Mutating a minibinder against a Chryseobacterium secreted protein

Our target is a putative secreted protein (Por secretion system target) from Chryseobacterium.

Here is its sequence: MKNSCAETFSKTITIGSLGTADMKVQPELTFYPNPVKDFCHIKSKEKIKDIMVYDMAQRKLSDWKSLHTYDIQLDFSTYSKGVYMISILYENDRRESIKIMVK

And here is the starting binder: PDSEEAVDELLDRSNKRLIRRANRLRGAARRAALRRVNRLLEAVQRLDDRGELRVRLVRRQFRRAQRAIRRIRRAQ

A model of the two together, with the target as the first chain:
């Protein structure tokens, strides 16, 4: 089930260090944990439009389109152990690729 | 001997730190730094596939990636 959990979690994370820290820091792109067993959290200062996940043979395994979010949680609990490519498309049409290790 | 948990935790911390460093760069330098982080992960996976993944080797790979990103920063 790879759906509404991610968006709920996103809202919680966006506010960051509200208390005594005095500073709100939102890194441009963060993802964790890596290696991942279940859920990978992806956060960005730029608004994310689409995410695609590929295996190392470049076969597309999953996509999430029209997200319009700064935070998302992706469920990798059913993926085989290995390395995967996450391709991120931002709303300003920039693209980034990161690799994660599923355990 | 290293536990799986210790290796995984070190990998997670190392990856977070490298991503944070890459995020301090802009444009082409940032893209190049992220490509170096991706290559680090590939190197780590190859060690794991051979049963050779250890805390010491993860630290070595992390330091190599750190140095590469510093060079990218100085060249921008």
């Amino acid at each position: 089930m790879k759906n509404s959990c991610a968006e709920t979690f996103s809202k919680t994370i966006t506010i960051g260090s509200l208390g005594t820290a005095d500073m709100k820091v939102q890194p441009e792109l963060t993802f964790y944990p890596n290696p991942v067993k279940d859920f990978c959290h992806i956060k960005s200062k730029e608004k994310i439009k689409d995410i695609m996940v590929y295996d190392m043979a470049q076969r597309k395994l999953s996509d999430w389109k029209s997200l319009h979010t700064y935070d998302i949680q992706l469920d990798f609990s059913t993926y085989s152990k290995g390395v995967y490519m996450i391709s991120i498309l931002y709303e300003n049409d920039r693209r980034e690729s990161i690799k994660i290790m599923v355990k | 001997p290293d536990s799986e948990e210790a290796v995984d935790e070190l990998l997670d911390r190392s990856n977070k730190r490298l991503i944070r460093r890459a995020n301090r760069l802009r444009g082409a330098a940032r893209r190049a730094a992220l490509r170096r982080v991706n290559r680090l992960l590939e190197a780590v996976q190859r060690l794991d596939d051979r049963g050779e993944l250890r805390v010491r080797l993860v630290r070595r790979q992390f330091r190599r990636a750190q140095r590469a990103i510093r060079r990218i920063r100085r060249a921008q």

All the structures and binding effects that follow are predicted by computation, and none has been measured.

1. Against the target, a binder with phenylalanine in place of Leu11, tyrosine in place of Asp12 and valine in place of Leu34 is predicted to do worse. In the starting design, our parent sequence, Leu11 and Asp12 on the first helix meet the target's Pro33–Pro35 loop, while Leu34 on the second only grazes target Glu96. The rings may crowd that loop, but we cannot separate the three mutations.

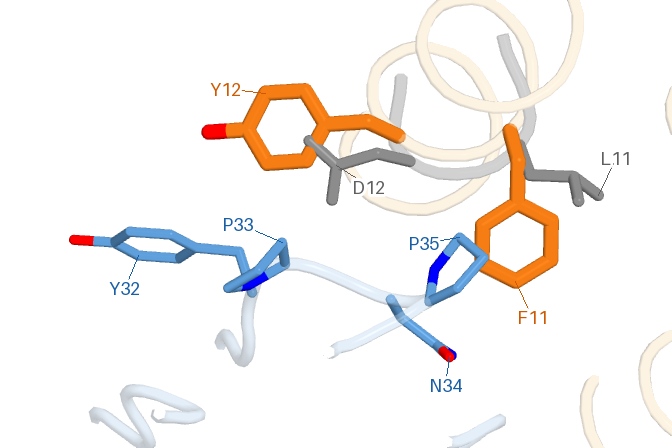
Tyrosine in place of Asp12 and phenylalanine in place of Leu11 near target Pro33, Asn34 and Pro35, with old side chains gray, new ones orange and target residues blue. Each close-up shows one of several predicted models, with close polar atoms joined by dashes; the description keeps to bonds found in a majority of the models.

2. Consider leucine in place of Arg30, which is expected to weaken binding. From the second helix, the arginine forms salt bridges with the target's Glu28 and Glu96. Leucine has no charge to offer these acids, which probably explains why the mutant has no reliable docked position.

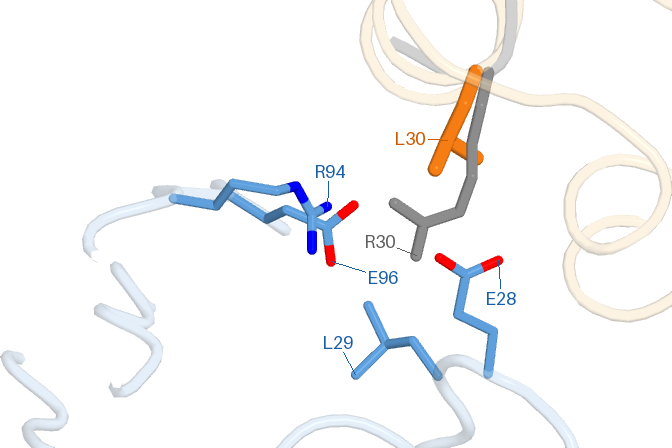
Leucine in place of Arg30, beside target Glu28, Arg94 and Glu96.

3. Our calculations indicate that glutamate in place of Leu41 disfavors complex formation. This second-helix leucine rests against target Lys99, so you might expect an acid to be welcome. But the target's Phe31, Ile98 and Met101 are also nearby, and burying a charge in such oily surroundings probably costs more than a salt bridge could repay.

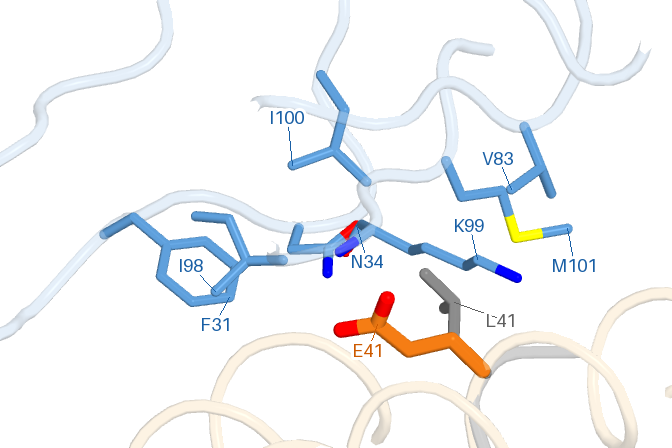
Glutamate in place of Leu41, among target Phe31, Ile98, Lys99 and Met101.

4. What happens to predicted binding with tryptophan in place of Asp8, glutamine in place of Leu34 and isoleucine in place of Glu42 is that it drops. In the parent sequence, Asp8 pairs with target Lys103, and Glu42 with target Lys99. Neutral replacements cannot keep those salt bridges, a plausible cause, although neither loss is tested alone.

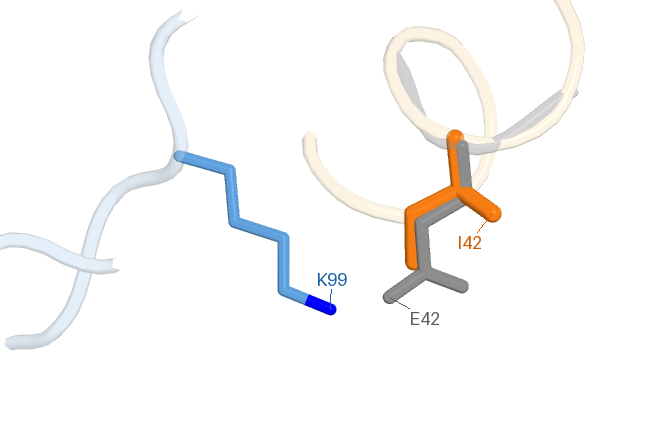
Isoleucine in place of Glu42, next to target Lys99.

5. Putting phenylalanine in place of Leu11, glutamate in place of Asp12 and histidine in place of Leu34 makes for a poorer predicted binder. Asp12 hydrogen-bonds to the backbone of target Asn34. Glutamate keeps the charge but is one carbon longer and may overshoot, though either of the other mutations could equally be responsible.

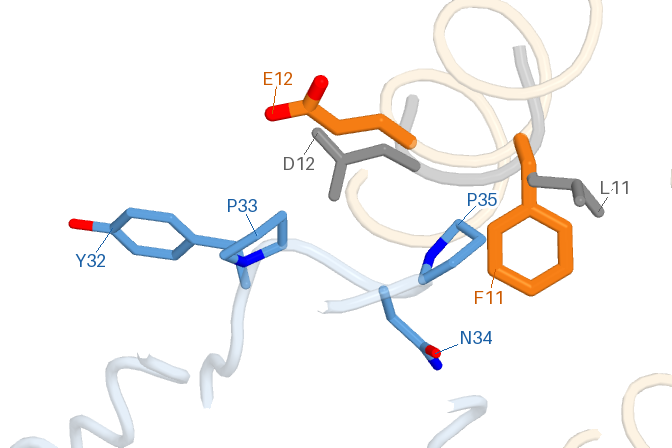
Glutamate in place of Asp12 and phenylalanine in place of Leu11, along target Tyr32 to Pro35.

6. Take lysine in place of Arg30, which leaves computed binding about where it was. Lysine keeps the salt bridges to target Glu28 and Glu96, and still sits near the like charge of target Arg94, while its packing shifts from Glu28 to Glu96. Set beside the leucine mutant, this suggests that positive charge is what matters here. With no clear gain, we keep arginine.

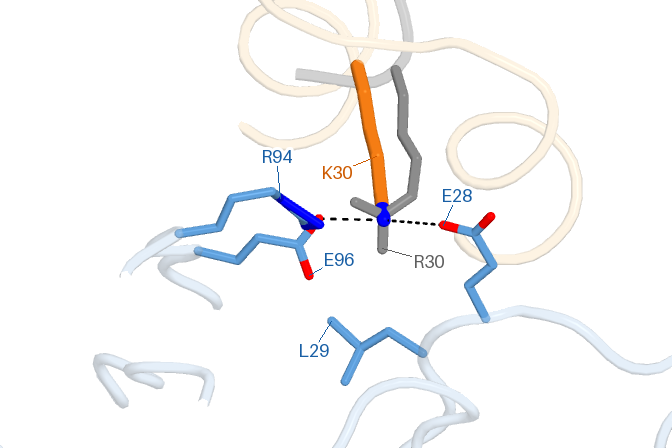
Lysine in place of Arg30, with target Glu28, Arg94 and Glu96.

7. We calculate that tryptophan in place of Ile19, isoleucine in place of Leu25 and alanine in place of Glu42 together work against the complex. Ile19 leans on target Phe31, where tryptophan may be too bulky, and alanine gives up the salt bridge to target Lys99. Leu25, in a binder loop, has no lasting contact with the target. Each mutation's share is unknown.

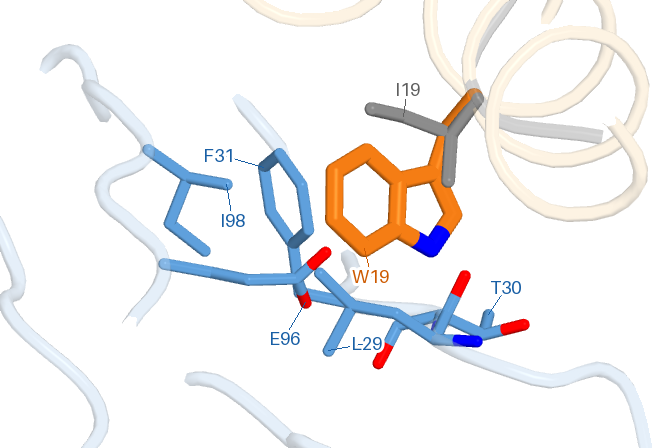
Tryptophan in place of Ile19, near target Leu29, Thr30 and Phe31.

8. With phenylalanine in place of Asp12, modelled binding goes down. The aspartate lies against target Pro33 and hydrogen-bonds to the main chain of target Asn34 through both its backbone and its side chain. A phenyl ring cannot supply that side-chain bond, which may be why no dependable complex emerges.

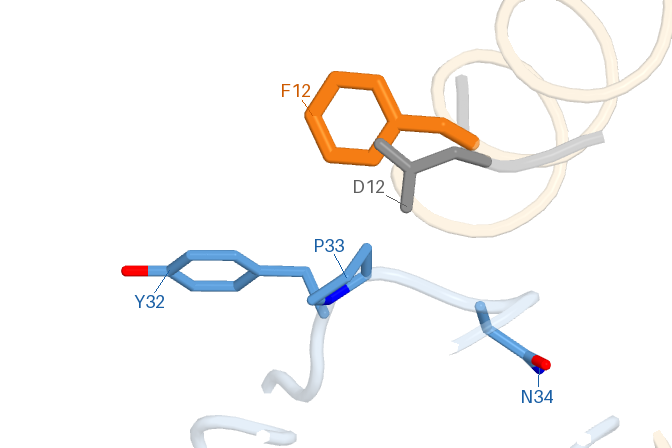
Phenylalanine in place of Asp12, beside target Tyr32, Pro33 and Asn34.

9. Against the target, glutamate in place of Asp8, phenylalanine in place of Asp12 and isoleucine in place of Asn38 make for a weaker binder in the prediction. Asn38, on the second helix, hydrogen-bonds to a target strand's backbone at Ser97 and Lys99, something isoleucine's side chain cannot do. But the phenylalanine is already unfavorable alone, so we learn little about the other two.

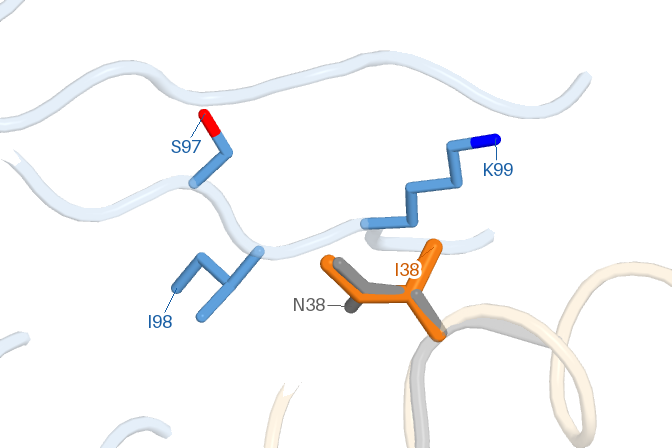
Isoleucine in place of Asn38, against target Ser97, Ile98 and Lys99.

10. Now consider tyrosine in place of Asp12 by itself, which is predicted to worsen binding. Unlike phenylalanine, tyrosine can hydrogen-bond, but its hydroxyl sits at the far end of a rigid ring. The likely lesson is that the backbone of target Asn34 needs a short, precisely placed partner.

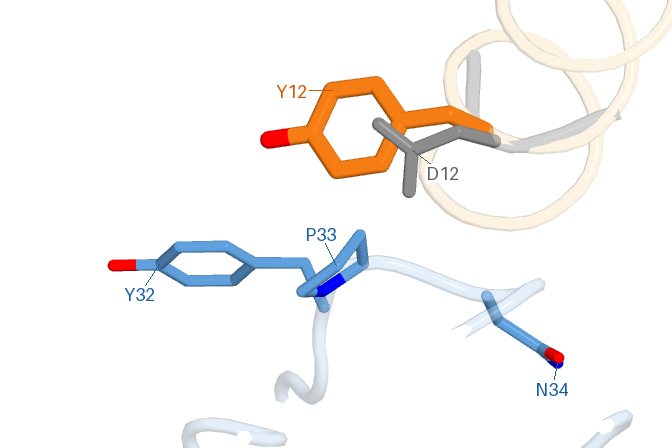
Tyrosine in place of Asp12, with target Tyr32, Pro33 and Asn34.

11. Our calculations say that tryptophan in place of Asp12, glutamine in place of Leu34 and tyrosine in place of Gln45 make the complex less favorable. Gln45 sits against target Val83 and Met101, and without a trustworthy docked structure we cannot tell how tyrosine fits there. Another ring at binder position 12 could be explanation enough.

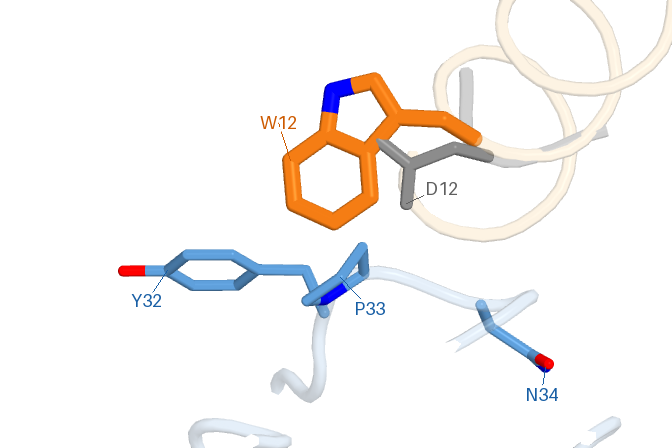
Tryptophan in place of Asp12, near target Tyr32, Pro33 and Asn34.

12. What happens with valine in place of Asn15? Predicted binding falls. This first-helix asparagine touches the target's Phe31 and Asn34. A hydrophobic residue seems reasonable beside an aromatic ring, but valine is short and branches next to the backbone, so it may reach poorly and suit the helix badly.

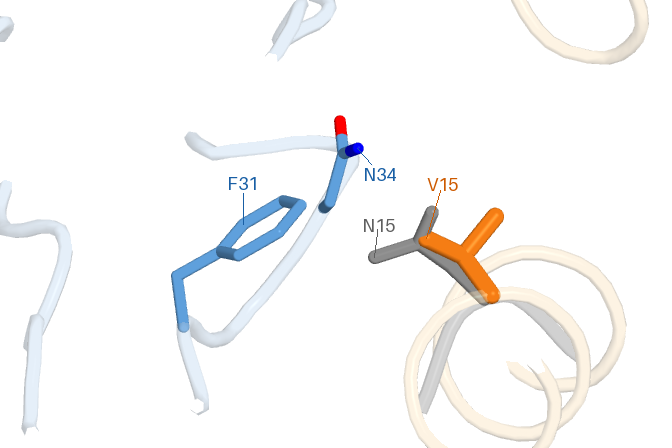
Valine in place of Asn15, beside target Phe31 and Asn34.

13. Arginine in place of Asn23 makes for a worse binder, by our computation. Late in the first helix, Asn23 nestles against target Glu28 and Leu29 and hydrogen-bonds to the latter's backbone. Arginine could in principle pair with the glutamate, but it is probably too long to preserve that close fit.

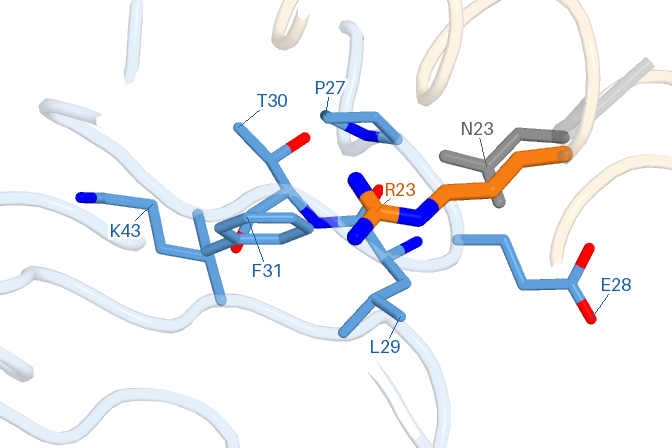
Arginine in place of Asn23, near target Glu28, Leu29 and Thr30.

14. Consider phenylalanine in place of Leu11, glutamate in place of Leu41 and methionine in place of Val44, which together lower expected binding. The original residues touch target Pro35, Lys99 and Met101, respectively. We have seen the glutamate hurt by itself, and the two larger hydrophobic side chains do not rescue it. The parent sequence is still the starting design.

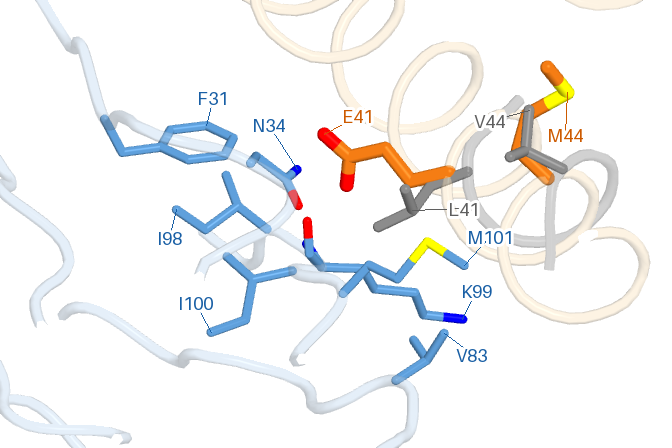
Glutamate in place of Leu41 and methionine in place of Val44, with target Val83, Lys99 and Met101.

15. The calculations indicate that proline in place of Leu11 disfavors association. Leucine covers target Pro35 from within the first helix. Proline reaches less far and lacks the backbone hydrogen that a helix relies on, so it may both lose this contact and disturb the binder's neighboring Asp12.

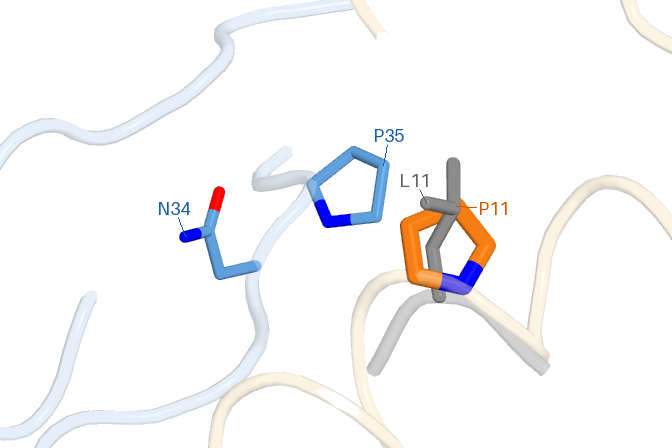
Proline in place of Leu11, next to target Asn34 and Pro35.

16. What happens to predicted binding with leucine in place of Ile19 is that it rises sharply. Both isomers lie against target Phe31, so the contacts do not explain a gain this large. Moving the branch away from the backbone may suit the first helix better, or ease the fit against the ring. This mutant becomes the parent sequence.

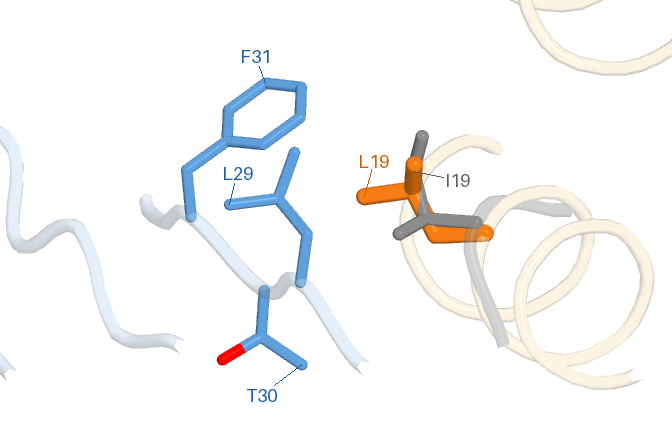
Leucine in place of Ile19, beside target Leu29, Thr30 and Phe31.

17. On that background, alanine in place of Arg21 makes for a better predicted binder. Neither residue keeps up any contact with the target, so the effect is presumably indirect. Alanine favors helices, and removing a charge may relieve repulsion in this arginine-rich binder. We carry Ala21 forward along with Leu19.

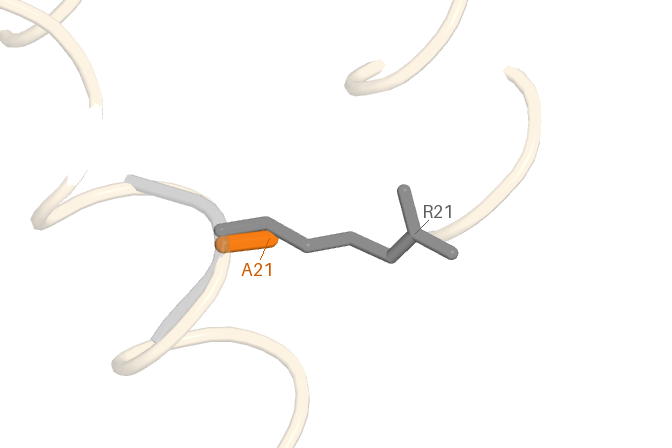
Alanine in place of Arg21, with no target residue near enough to show.

18. Take alanine in place of Leu10, isoleucine in place of Leu11 and phenylalanine in place of Asn15, which together improve computed binding. Position 10 stays off the interface, while Ile11 keeps target Pro35 and adds Met101. In the current parent sequence Asn15 touches only target Asn34, whereas Phe15 also reaches Phe31 and Ile98, perhaps spanning a hydrophobic patch that valine could not. Elsewhere, binder Leu34 gains target Ile98, binder Asp12 shifts its packing from target Pro33 to Asn34, and binder Arg26 leaves target Pro27. No single mutation can claim the gain, and all three enter the parent sequence.

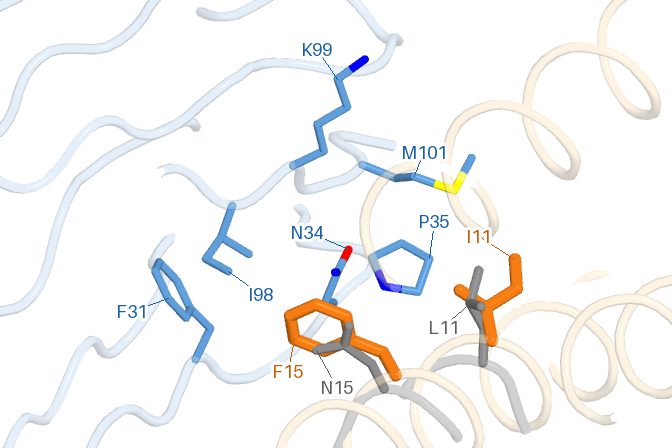
Phenylalanine in place of Asn15 and isoleucine in place of Leu11, among target Phe31, Asn34, Pro35, Ile98 and Met101.

19. Our calculations indicate that aspartate in place of Ile11, alanine in place of Phe15 and asparagine in place of Asp48 strongly disfavor the complex. Aspartate brings a charge to the target's nonpolar Pro35 and Met101, alanine removes the ring lying on its Phe31 and Ile98, and asparagine cannot form the salt bridge to its Lys81. Any of these may contribute, and we keep none.

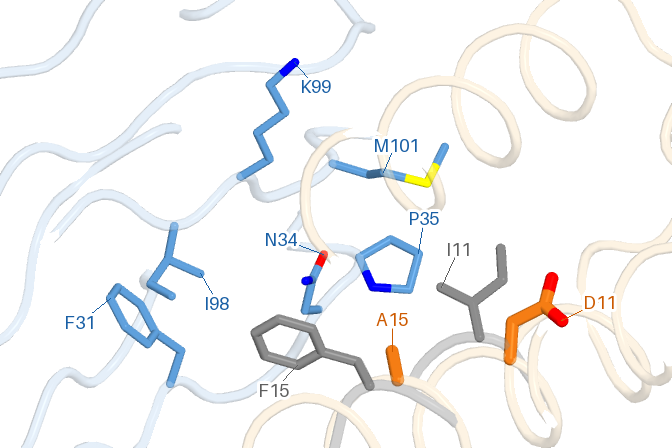
Alanine in place of Phe15 and aspartate in place of Ile11, near target Phe31, Pro35, Ile98 and Met101.

The best design overall is therefore mutant 18, carrying Ala10, Ile11, Phe15, Leu19 and Ala21. Its interface is modelled with confidence, and it is predicted to bind far better than the starting design.

Here is its sequence: PDSEEAVDEAIDRSFKRLLRAANRLRGAARRAALRRVNRLLEAVQRLDDRGELRVRLVRRQFRRAQRAIRRIRRAQ

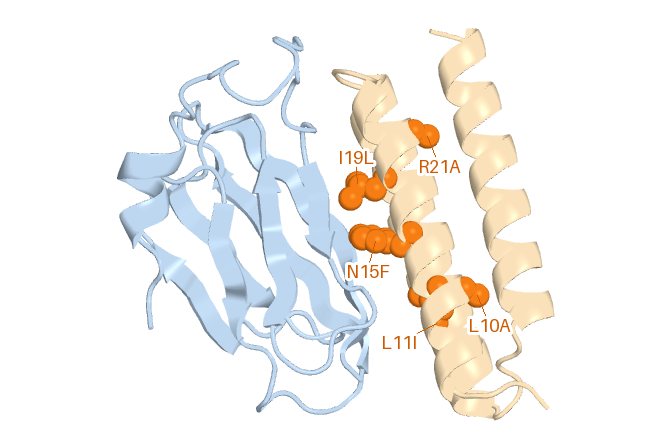
The whole final complex, with the target pale blue, the binder pale orange and the mutated side chains as orange spheres.

So what does this target want? The predictions favor a hydrophobic face shared between the binder's first two helices. On the first, that means isoleucine at 11 against target Pro35 and Met101, together with phenylalanine at 15 over target Phe31 and Ile98. It also means leucine at 19, the largest gain from a single mutation, which in the final complex rests on target Thr30. On the second helix, Leu34, Leu41 and Val44 continue that face along the target's strand from Glu96 to Met101.

Around this face, the favored design keeps short polar side chains at 12, 23 and 38, which hydrogen-bond to the target's backbone. Position 30 calls for a positive charge near target Glu96, and arginine and lysine serve about equally. Acids at 8, 42 and 48 meet target Lys103, Lys99 and Lys81, although they, like Asn38, are only ever mutated in company.

As for what to avoid, the predictions argue against aromatic rings at binder position 12, proline at 11, valine at 15, arginine at 23, leucine at 30 and glutamate at 41. An opposite charge nearby does not guarantee a gain, and as Ala21 suggests, positions away from the target deserve attention too.